# Designing a nanobody against a nucleotidyltransferase from *Phaeodactylibacter xiamenensis*

Target sequence: MQLKQQHIDIIQRYFSQQPVKRAYLFGSYAKAEADANSDVDILVDLEYKEGIGLLFIEMQLALEDLLKKKVDLVSTKALSKHIAPLIEKDKRLIYEK

Starting nanobody, numbered sequentially rather than by an antibody scheme: QVQLQESGGGLVQPGGSLRLSCAASGRTISDYHMSWFRQAPGKEREFVAVASLYGGRAFYADSVQGRFTVSRDDAKNTVYLQMNSLKPEDTAVYYCAILKYSGGGFNVKYWGQGTQVTVSS

Modelled complex:
Amino acid sequence: MQLKQQHIDIIQRYFSQQPVKRAYLFGSYAKAEADANSDVDILVDLEYKEGIGLLFIEMQLALEDLLKKKVDLVSTKALSKHIAPLIEKDKRLIYEK
Amino acid sequence: QVQLQESGGGLVQPGGSLRLSCAASGRTISDYHMSWFRQAPGKEREFVAVASLYGGRAFYADSVQGRFTVSRDDAKNTVYLQMNSLKPEDTAVYYCAILKYSGGGFNVKYWGQGTQVTVSS
Repeated sequence: MQLKQQHIDIIQRYFSQQPVKRAYLFGSYAKAEADANSDVDILVDLEYKEGIGLLFIEMQLALEDLLKKKVDLVSTKALSKHIAPLIEKDKRLIYEK
Repeated sequence: QVQLQESGGGLVQPGGSLRLSCAASGRTISDYHMSWFRQAPGKEREFVAVASLYGGRAFYADSVQGRFTVSRDDAKNTVYLQMNSLKPEDTAVYYCAILKYSGGGFNVKYWGQGTQVTVSS
């Protein structure tokens, strides 16, 4: 199954208030292979600023509360060189500043 | 209507351990992210740890990562904070809290009463 448009709208509104330049859906929802128990996997390209670590936790928890689904939030800077190409193949842009 | 009661605080030497408990009443915690904050003298309350609603996930402030473990027992309506390798800078009143996202940020919906942890030689 794909992520519903209402959830995409929620993500976009939330990220518009955050230091996020771009966000991508990846994983099972991006590939339309998700089920009801699947994580929502989101890759974010962040604006740098001090204290971003705590804000990152807040963003993850906020998205879980808003979507009522488990969310894995990953920064583009945290991707390993071995995993990044696999995500690049399947990622789908859902937010751009 | 909702009450959060912390217990388990006390005086401990550096390097010691304490386990805090937070019993909730008036509402089940199963629908909420459950968190711990602390306030040292002369400082603002700061985030310590959160036991996420989903999947047994936990997140920690950098200052406690690797030393503290948060957990929840939804059947007992209780949240725990295991504090190991305690340092004097961990001295604070520790608060249990229920978090709710609203209005562009996280807000604490309910605060506990607090329990004092003192780490001193």

All structures and binding effects here are computed predictions, not measurements.

## Variant 1

S52R replaces the binder's Ser52, a CDR2 residue that hydrogen-bonds to target Glu64. Is predicted binding worse or better with this mutation?

Prediction: Better. Arg52 forms a salt bridge with Glu64 and a hydrogen bond to the backbone of target Val71. Binder Arg57 gives up its own bridge to Glu64 and its closeness to the like-charged target Lys70, while binder Tyr54 loses a backbone hydrogen bond. Arginine's charge and reach probably outweigh the lost bonds, and this variant becomes the parent.

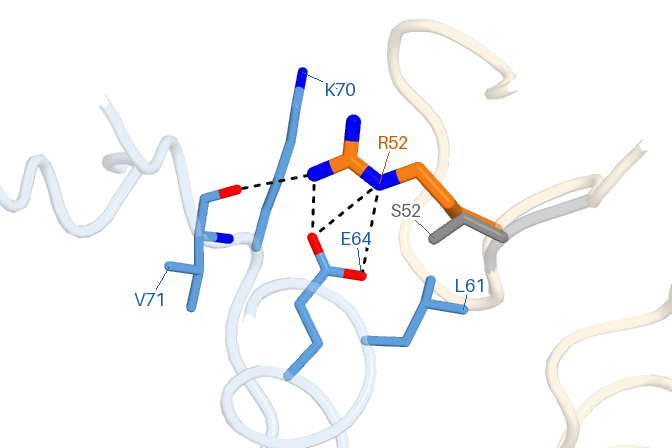
S52R near target Leu61, Glu64, Lys70 and Val71, with the old side chain gray, the new one orange and target residues blue. Throughout, dashed lines are the polar contacts of just the one model drawn; the text counts only contacts that most of the models share.

## Variant 2

In CDR2, Leu53 grazes target Asp65 and Gly56 grazes target Lys70. In CDR3, Tyr101 packs against target Tyr14, Ala62, Asp65 and Leu66, with a backbone hydrogen bond to Asp65. If L53M, G56L and Y101R were made, would modeled binding suffer?

Prediction: Yes, severely. No reliable pose emerges, so the parent stays. Losing the tyrosine ring or crowding the glycine site could be responsible, but the mutations cannot be separated.

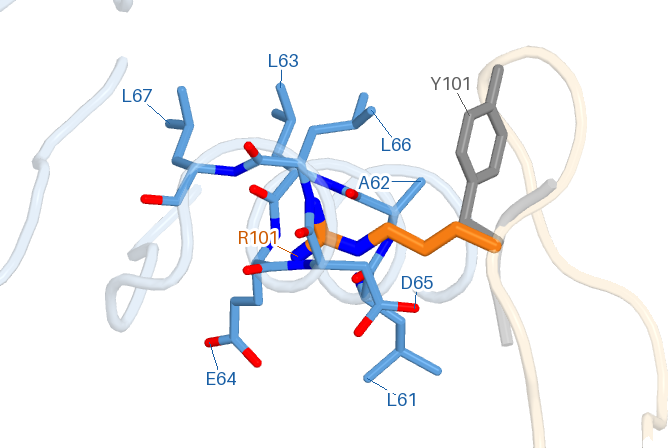
Y101R, overlaid on the parent's pose, beside target Leu61 through Leu67.

## Variant 3

H33F, F59V and F106V alter all three CDRs. Binder His33 packs against target Leu61 and Glu64 and hydrogen-bonds to Asp65 and the Leu61 backbone. Binder Phe59 covers target Ile57, Gln60 and Leu61, and binder Phe106 covers Leu61 and Ala62. Do these mutations hurt predicted binding?

Prediction: Yes, badly, and the complex cannot be modeled with confidence. Phenylalanine cannot make histidine's side-chain hydrogen bonds, and valines offer less surface, so the combination may strip too much from around Leu61.

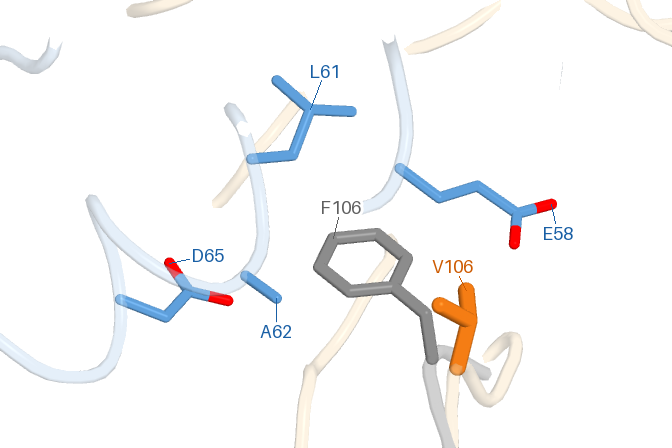
F106V, overlaid on the parent's pose, near target Glu58, Leu61, Ala62 and Asp65.

## Variant 4

H33K, Y54S and Y101Q exchange three binder rings for polar side chains. His33 and Tyr101 both bond to target Asp65, while Tyr54 lies against target Glu64, Lys68, Lys69 and Lys70. Would the exchange likely compromise the binder's hold?

Prediction: Yes, the expected hold is far weaker, with no dependable pose. Flat rings pack well against helices and the hydrocarbon stems of lysines, and small or flexible replacements probably cannot cover the same surface.

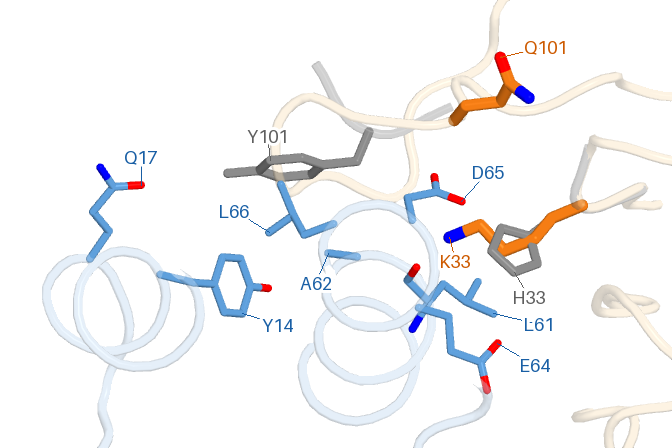
Y101Q and H33K, overlaid on the parent's pose, with target Tyr14, Gln17, Leu61, Ala62, Glu64, Asp65 and Leu66.

## Variant 5

Y54F removes only the hydroxyl from binder Tyr54, whose ring rests on target Glu64 and the loop from Lys68 to Lys70. Is predicted binding lost?

Prediction: No, it is preserved at about the same level. Phe54 packs against the same four residues, suggesting that the hydroxyl is dispensable. The parent is kept.

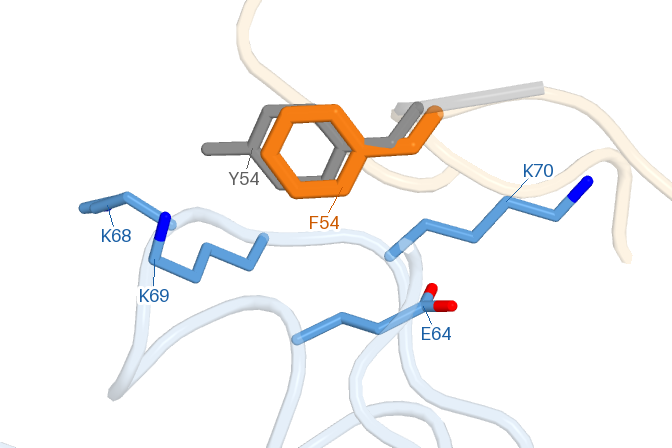
Y54F against target Glu64, Lys68, Lys69 and Lys70.

## Variant 6

Y101W enlarges the CDR3 ring that touches target Tyr14, Ala62, Asp65 and Leu66. Is this variant predicted to improve on the parent?

Prediction: No, it is a step backward. Trp101 keeps the other three contacts but loses both the packing and the backbone hydrogen bond with Asp65. The bulkier ring probably sits differently against the target helix.

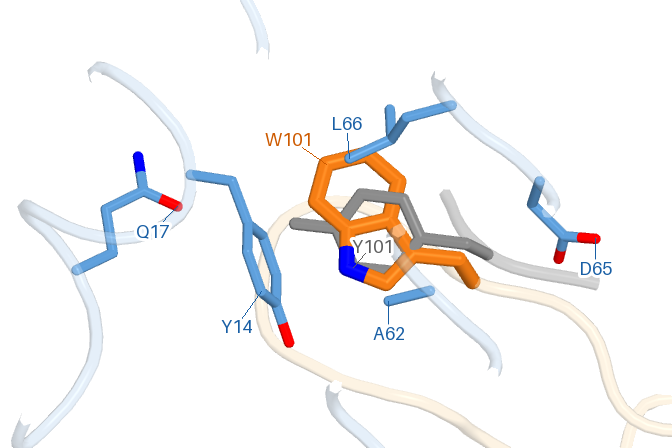
Y101W among target Tyr14, Gln17, Ala62, Asp65 and Leu66.

## Variant 7

L53R joins Y54F in CDR2. Leu53 only brushes target Asp65, and Tyr54 lies along the target's lysine loop. Is modeled binding worse or better with the pair?

Prediction: Better. Arg53 forms a salt bridge with Asp65, and Phe54 retains the ring's packing. Since Y54F alone is neutral, the gain probably comes from giving the acid a positive partner. Both mutations carry forward into the new parent.

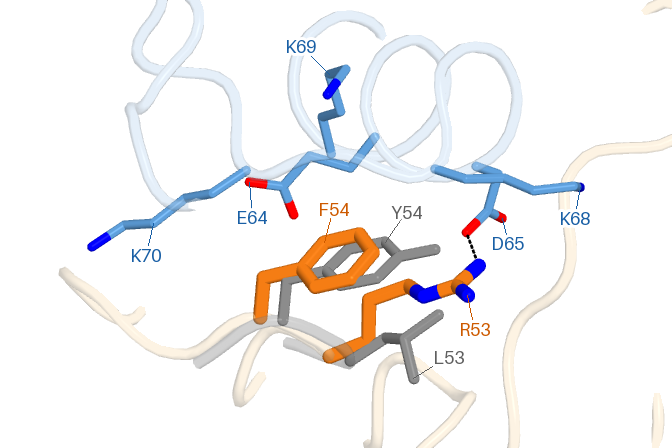
Y54F and L53R with target Glu64, Asp65, Lys68, Lys69 and Lys70.

## Variant 8

In this parent, Arg52 bridges to target Glu64 and Asp72, packs against Gln60 and bonds to the Val71 backbone. Binder Phe54 rests on the lysine loop, and binder Phe106 touches target Glu58, Leu61 and Ala62. With R52G, F54Y and F106L, would predicted binding suffer?

Prediction: Yes, it would. Gly52 merely grazes target Leu61. Tyr54 adds a hydrogen bond to the backbone of target Lys68, while Leu106 loses Ala62 but gains a backbone hydrogen bond to Glu58. The missing salt bridges are the likeliest cost, though this variant does not isolate them.

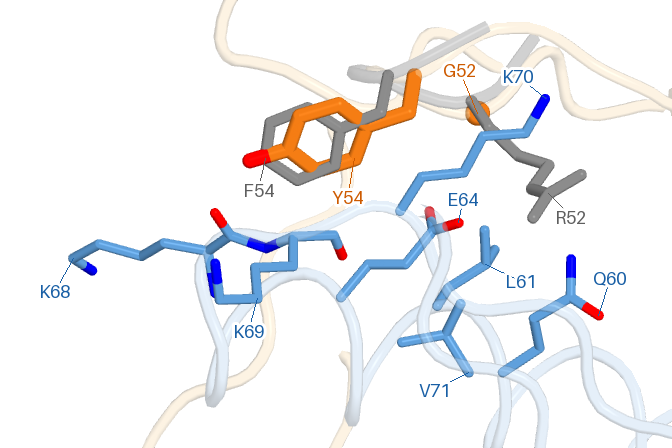
F54Y and R52G near target Gln60, Leu61, Glu64 and Lys68 through Val71.

## Variant 9

Binder Val50, in CDR2, and Phe106 both touch target Leu61, while binder Arg52 pairs with Glu64 and Asp72. Do V50P, R52H and F106I hurt modeled binding?

Prediction: Yes, greatly, leaving no trustworthy pose. Histidine is shorter than arginine and mostly uncharged, and proline may distort the binder's strand. Any of the three mutations could contribute.

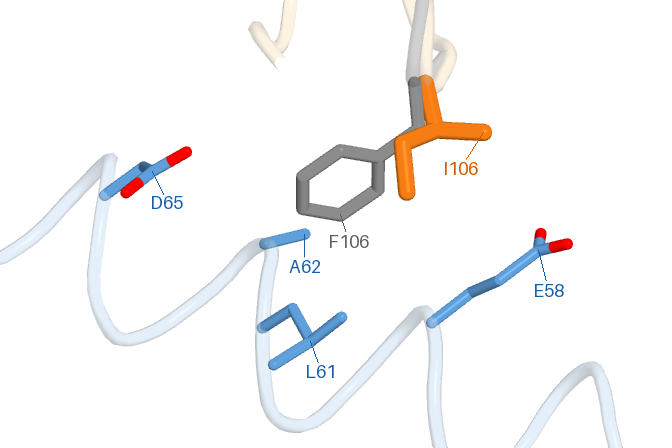
F106I, overlaid on the parent's pose, beside target Glu58, Leu61, Ala62 and Asp65.

## Variant 10

F54Y restores the hydroxyl on the ring facing the target's lysine loop, and G56Y adds a ring where the binder just brushes target Lys70. Would these likely compromise the hold on the target?

Prediction: Yes, the computed hold deteriorates sharply, and no confident placement is found. Tyrosine at 54 is tolerated in earlier parents, so suspicion falls on G56Y. As in variant 2, CDR2 may need glycine's small size or backbone freedom.

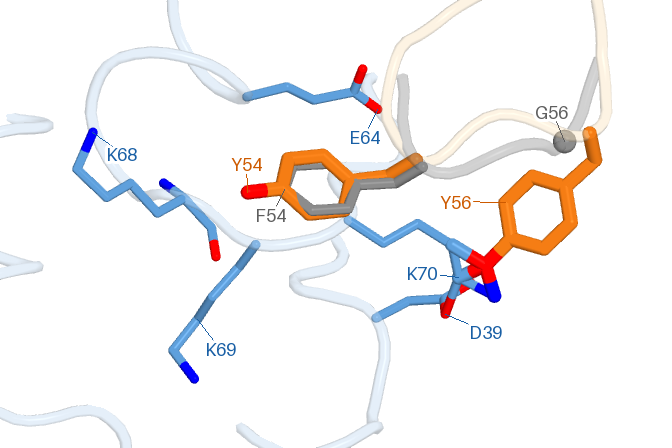
F54Y and G56Y with target Asp39, Glu64, Lys68, Lys69 and Lys70.

## Variant 11

A58S adds a hydroxyl to a CDR2 residue that has no steady contact with the target. Is predicted binding lost?

Prediction: No, it is essentially unchanged. Ser58 makes no lasting contact either, which probably explains the indifference. The parent keeps its alanine.

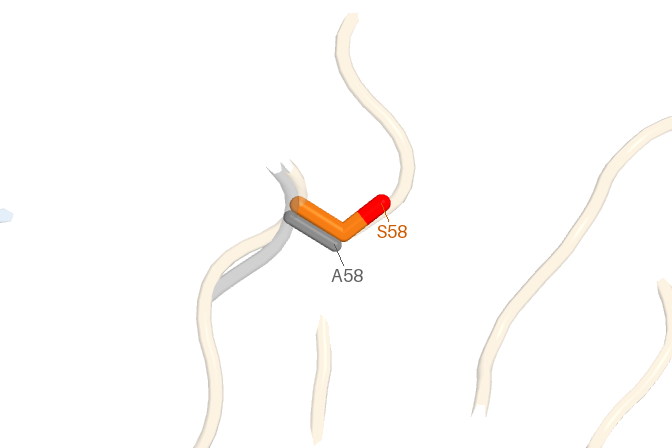
A58S, with no target residue close enough to be drawn.

## Variant 12

R52S shortens the binder side chain that pairs with target Glu64 and Asp72, and F54W enlarges the ring on target Lys68 to Lys70. Is the result predicted to be an improvement?

Prediction: No, it is a large step backward. Ser52 keeps just a hydrogen bond to Glu64. Trp54 bonds to target Asp65 and the Glu64 backbone but leaves Lys69 and Lys70, and binder Tyr101 loses Asp65. Binder Arg57 gains salt bridges to target Asp39 and Asp72, apparently too little to compensate.

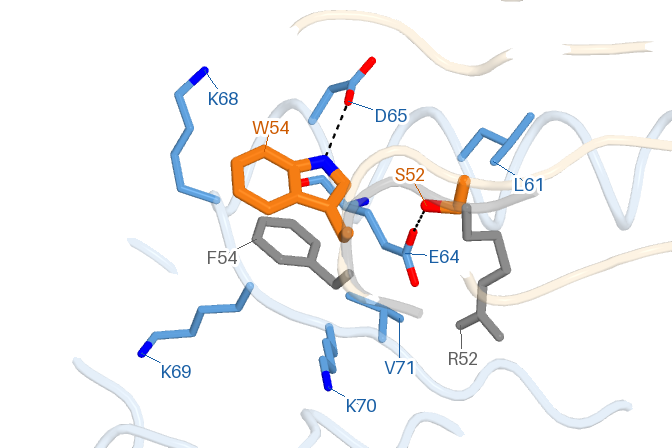
F54W and R52S near target Leu61, Glu64, Asp65 and Lys68 through Val71.

## Variant 13

R52S again removes the arginine facing target Glu64 and Asp72, now with F54L replacing the ring on the lysine loop. Is predicted binding worse or better?

Prediction: Far worse. Ser52 hydrogen-bonds only to Glu64, and Leu54 misses target Lys68. Binder Arg57 takes over the bonds to Val71 and Asp72, but binder His33 and Tyr101 lose their backbone hydrogen bonds with the target helix. The shared R52S probably contributes here and in variant 12, although the changes at 54 may add to the damage.

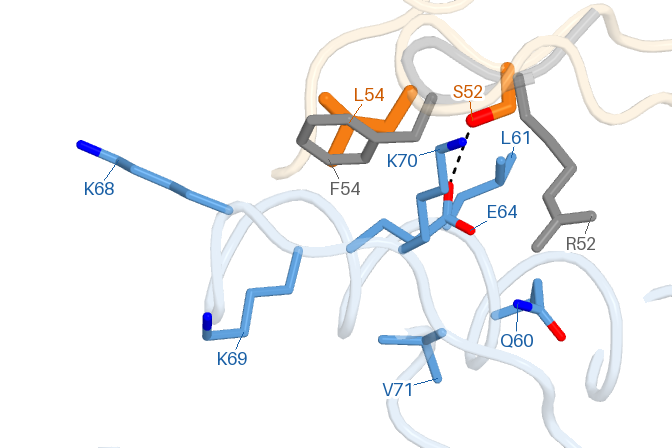
F54L and R52S near target Gln60, Leu61, Glu64 and Lys68 through Val71.

## Variant 14

Binder Ala58 makes no steady contact. In CDR3, Leu99 grazes target Leu61, and Phe106 packs against Glu58, Leu61 and Ala62. If A58S, L99I and F106D were made, would modeled binding suffer?

Prediction: No, it would actually improve, and all three enter the new parent. Ser58 and Asp106 have no steady target contacts, Ile99 just brushes Asp65, and framework Phe47 gains packing against target Ile57. The contacts do not readily explain the gain. Binder Tyr101 now covers Glu58 and Leu61, so CDR3 may settle differently, but no single mutation can be credited.

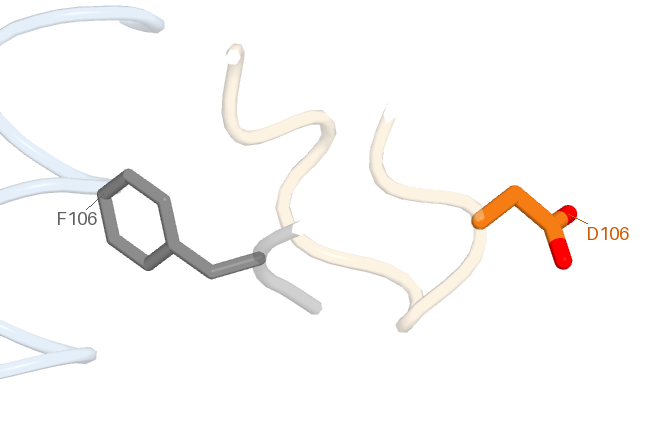
F106D, with the earlier binder overlaid on the new pose and no target residue close enough to be drawn.

## Variant 15

Binder Arg52 still pairs with target Glu64 and Asp72, binder Tyr101 lies on Glu58, Leu61, Ala62 and Asp65, and Gly104 in CDR3 skims target Gln17. Do R52Y, Y101W and G104Q hurt predicted binding?

Prediction: Yes, heavily, and no convincing pose remains. Tyrosine cannot form arginine's salt bridges, and Y101W is unfavorable on an earlier parent, so both plausibly contribute. The effect of G104Q is unknown.

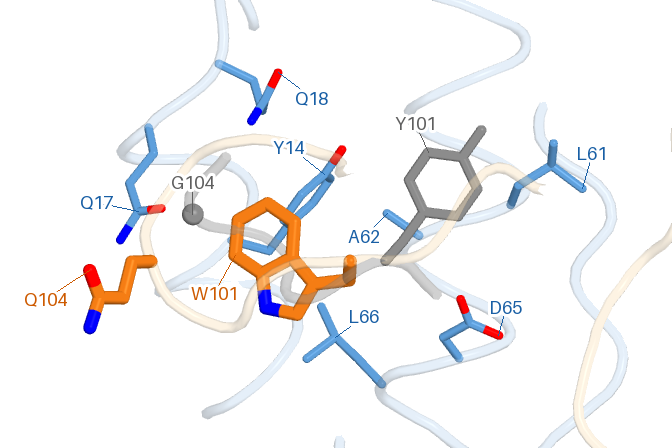
Y101W and G104Q with target Tyr14, Gln17, Gln18, Leu61, Ala62, Asp65 and Leu66.

## Variant 16

R52H alone replaces the binder residue touching target Gln60, Glu64, Val71 and Asp72. Would it likely compromise the binder's hold?

Prediction: Yes, the expected hold falls steeply, with no reliable pose. Histidine probably lacks the length and steady charge to span both acids. This single mutation suggests that R52H could also account for variant 9.

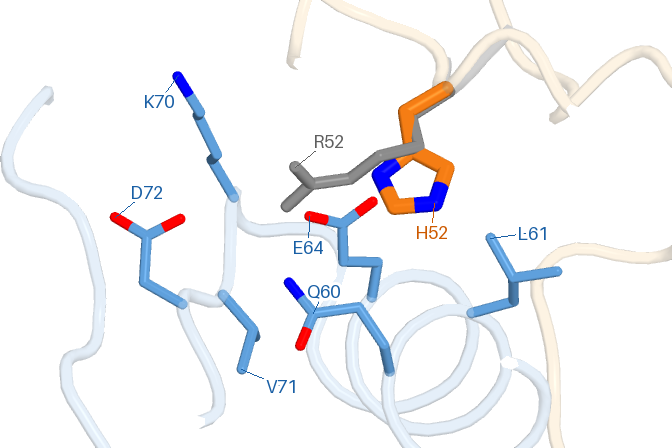
R52H, overlaid on the parent's pose, near target Gln60, Leu61, Glu64, Lys70, Val71 and Asp72.

## Variant 17

Binder Phe59 packs against target Ile57 and Gln60, while Gly103 in CDR3 lightly touches target Tyr14, Gln17 and Leu66. Is predicted binding lost with F59L and G103P?

Prediction: Yes, it declines, and the parent stays. Leu59 keeps both partners, whereas Pro103 has no steady contact. A smaller packing surface or a stiffer CDR3 could be the cause.

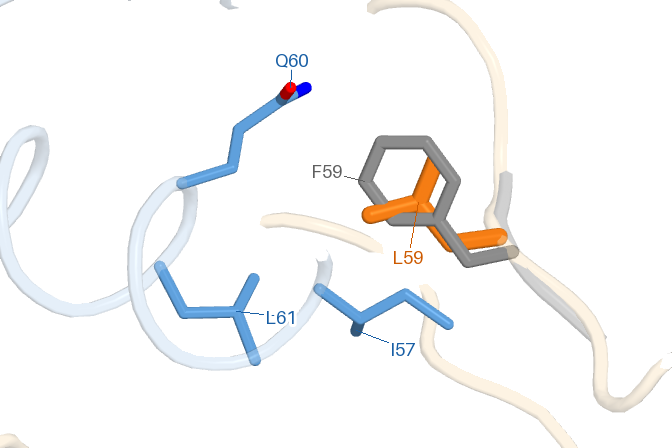
F59L against target Ile57, Gln60 and Leu61.

## The final design

Variant 14 is the best overall, carrying S52R, L53R, Y54F, A58S, L99I and F106D. Its predicted binding is far better than the starting design's, and its modeled interface is moderately confident.

Final sequence: QVQLQESGGGLVQPGGSLRLSCAASGRTISDYHMSWFRQAPGKEREFVAVARRFGGRSFYADSVQGRFTVSRDDAKNTVYLQMNSLKPEDTAVYYCAIIKYSGGGDNVKYWGQGTQVTVSS

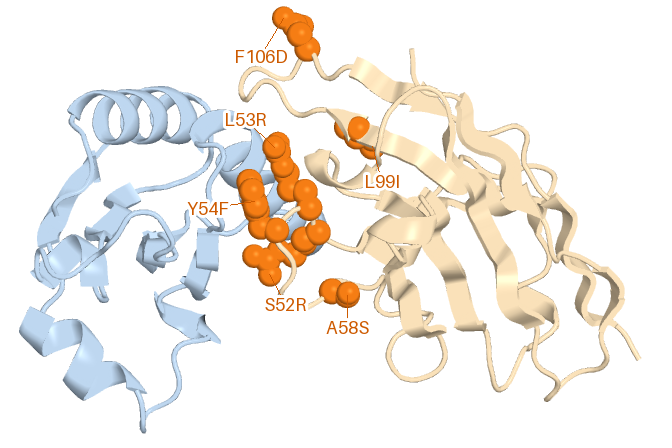
The final complex, with the target pale blue, the binder pale orange and side chains that differ from the start shown as orange spheres.

## What the target wants

The predictions favor long, positive side chains facing the target's acids. Binder Arg52 has the strongest support, reaching Glu64, Asp72 and the Val71 backbone, while binder Arg53 pairs with Asp65.

They also favor rings and nonpolar packing along the target helix. Binder His33 and Tyr101 combine packing on Leu61 with hydrogen bonds to Asp65. Binder Phe47, Val50 and Phe59 cover target Leu54, Ile57, Gln60 and Leu61 between them. Binder position 54 suits phenylalanine or tyrosine against the lysine loop, whereas position 106 need not be aromatic and position 58 accepts alanine or serine.

The clearest things to avoid in the binder are replacing Arg52 and enlarging Tyr101 to tryptophan. Bulk at Gly56, proline at 50 or 103, and replacements for His33 or Phe59 also look unfavorable, though these appear only in combination with other mutations.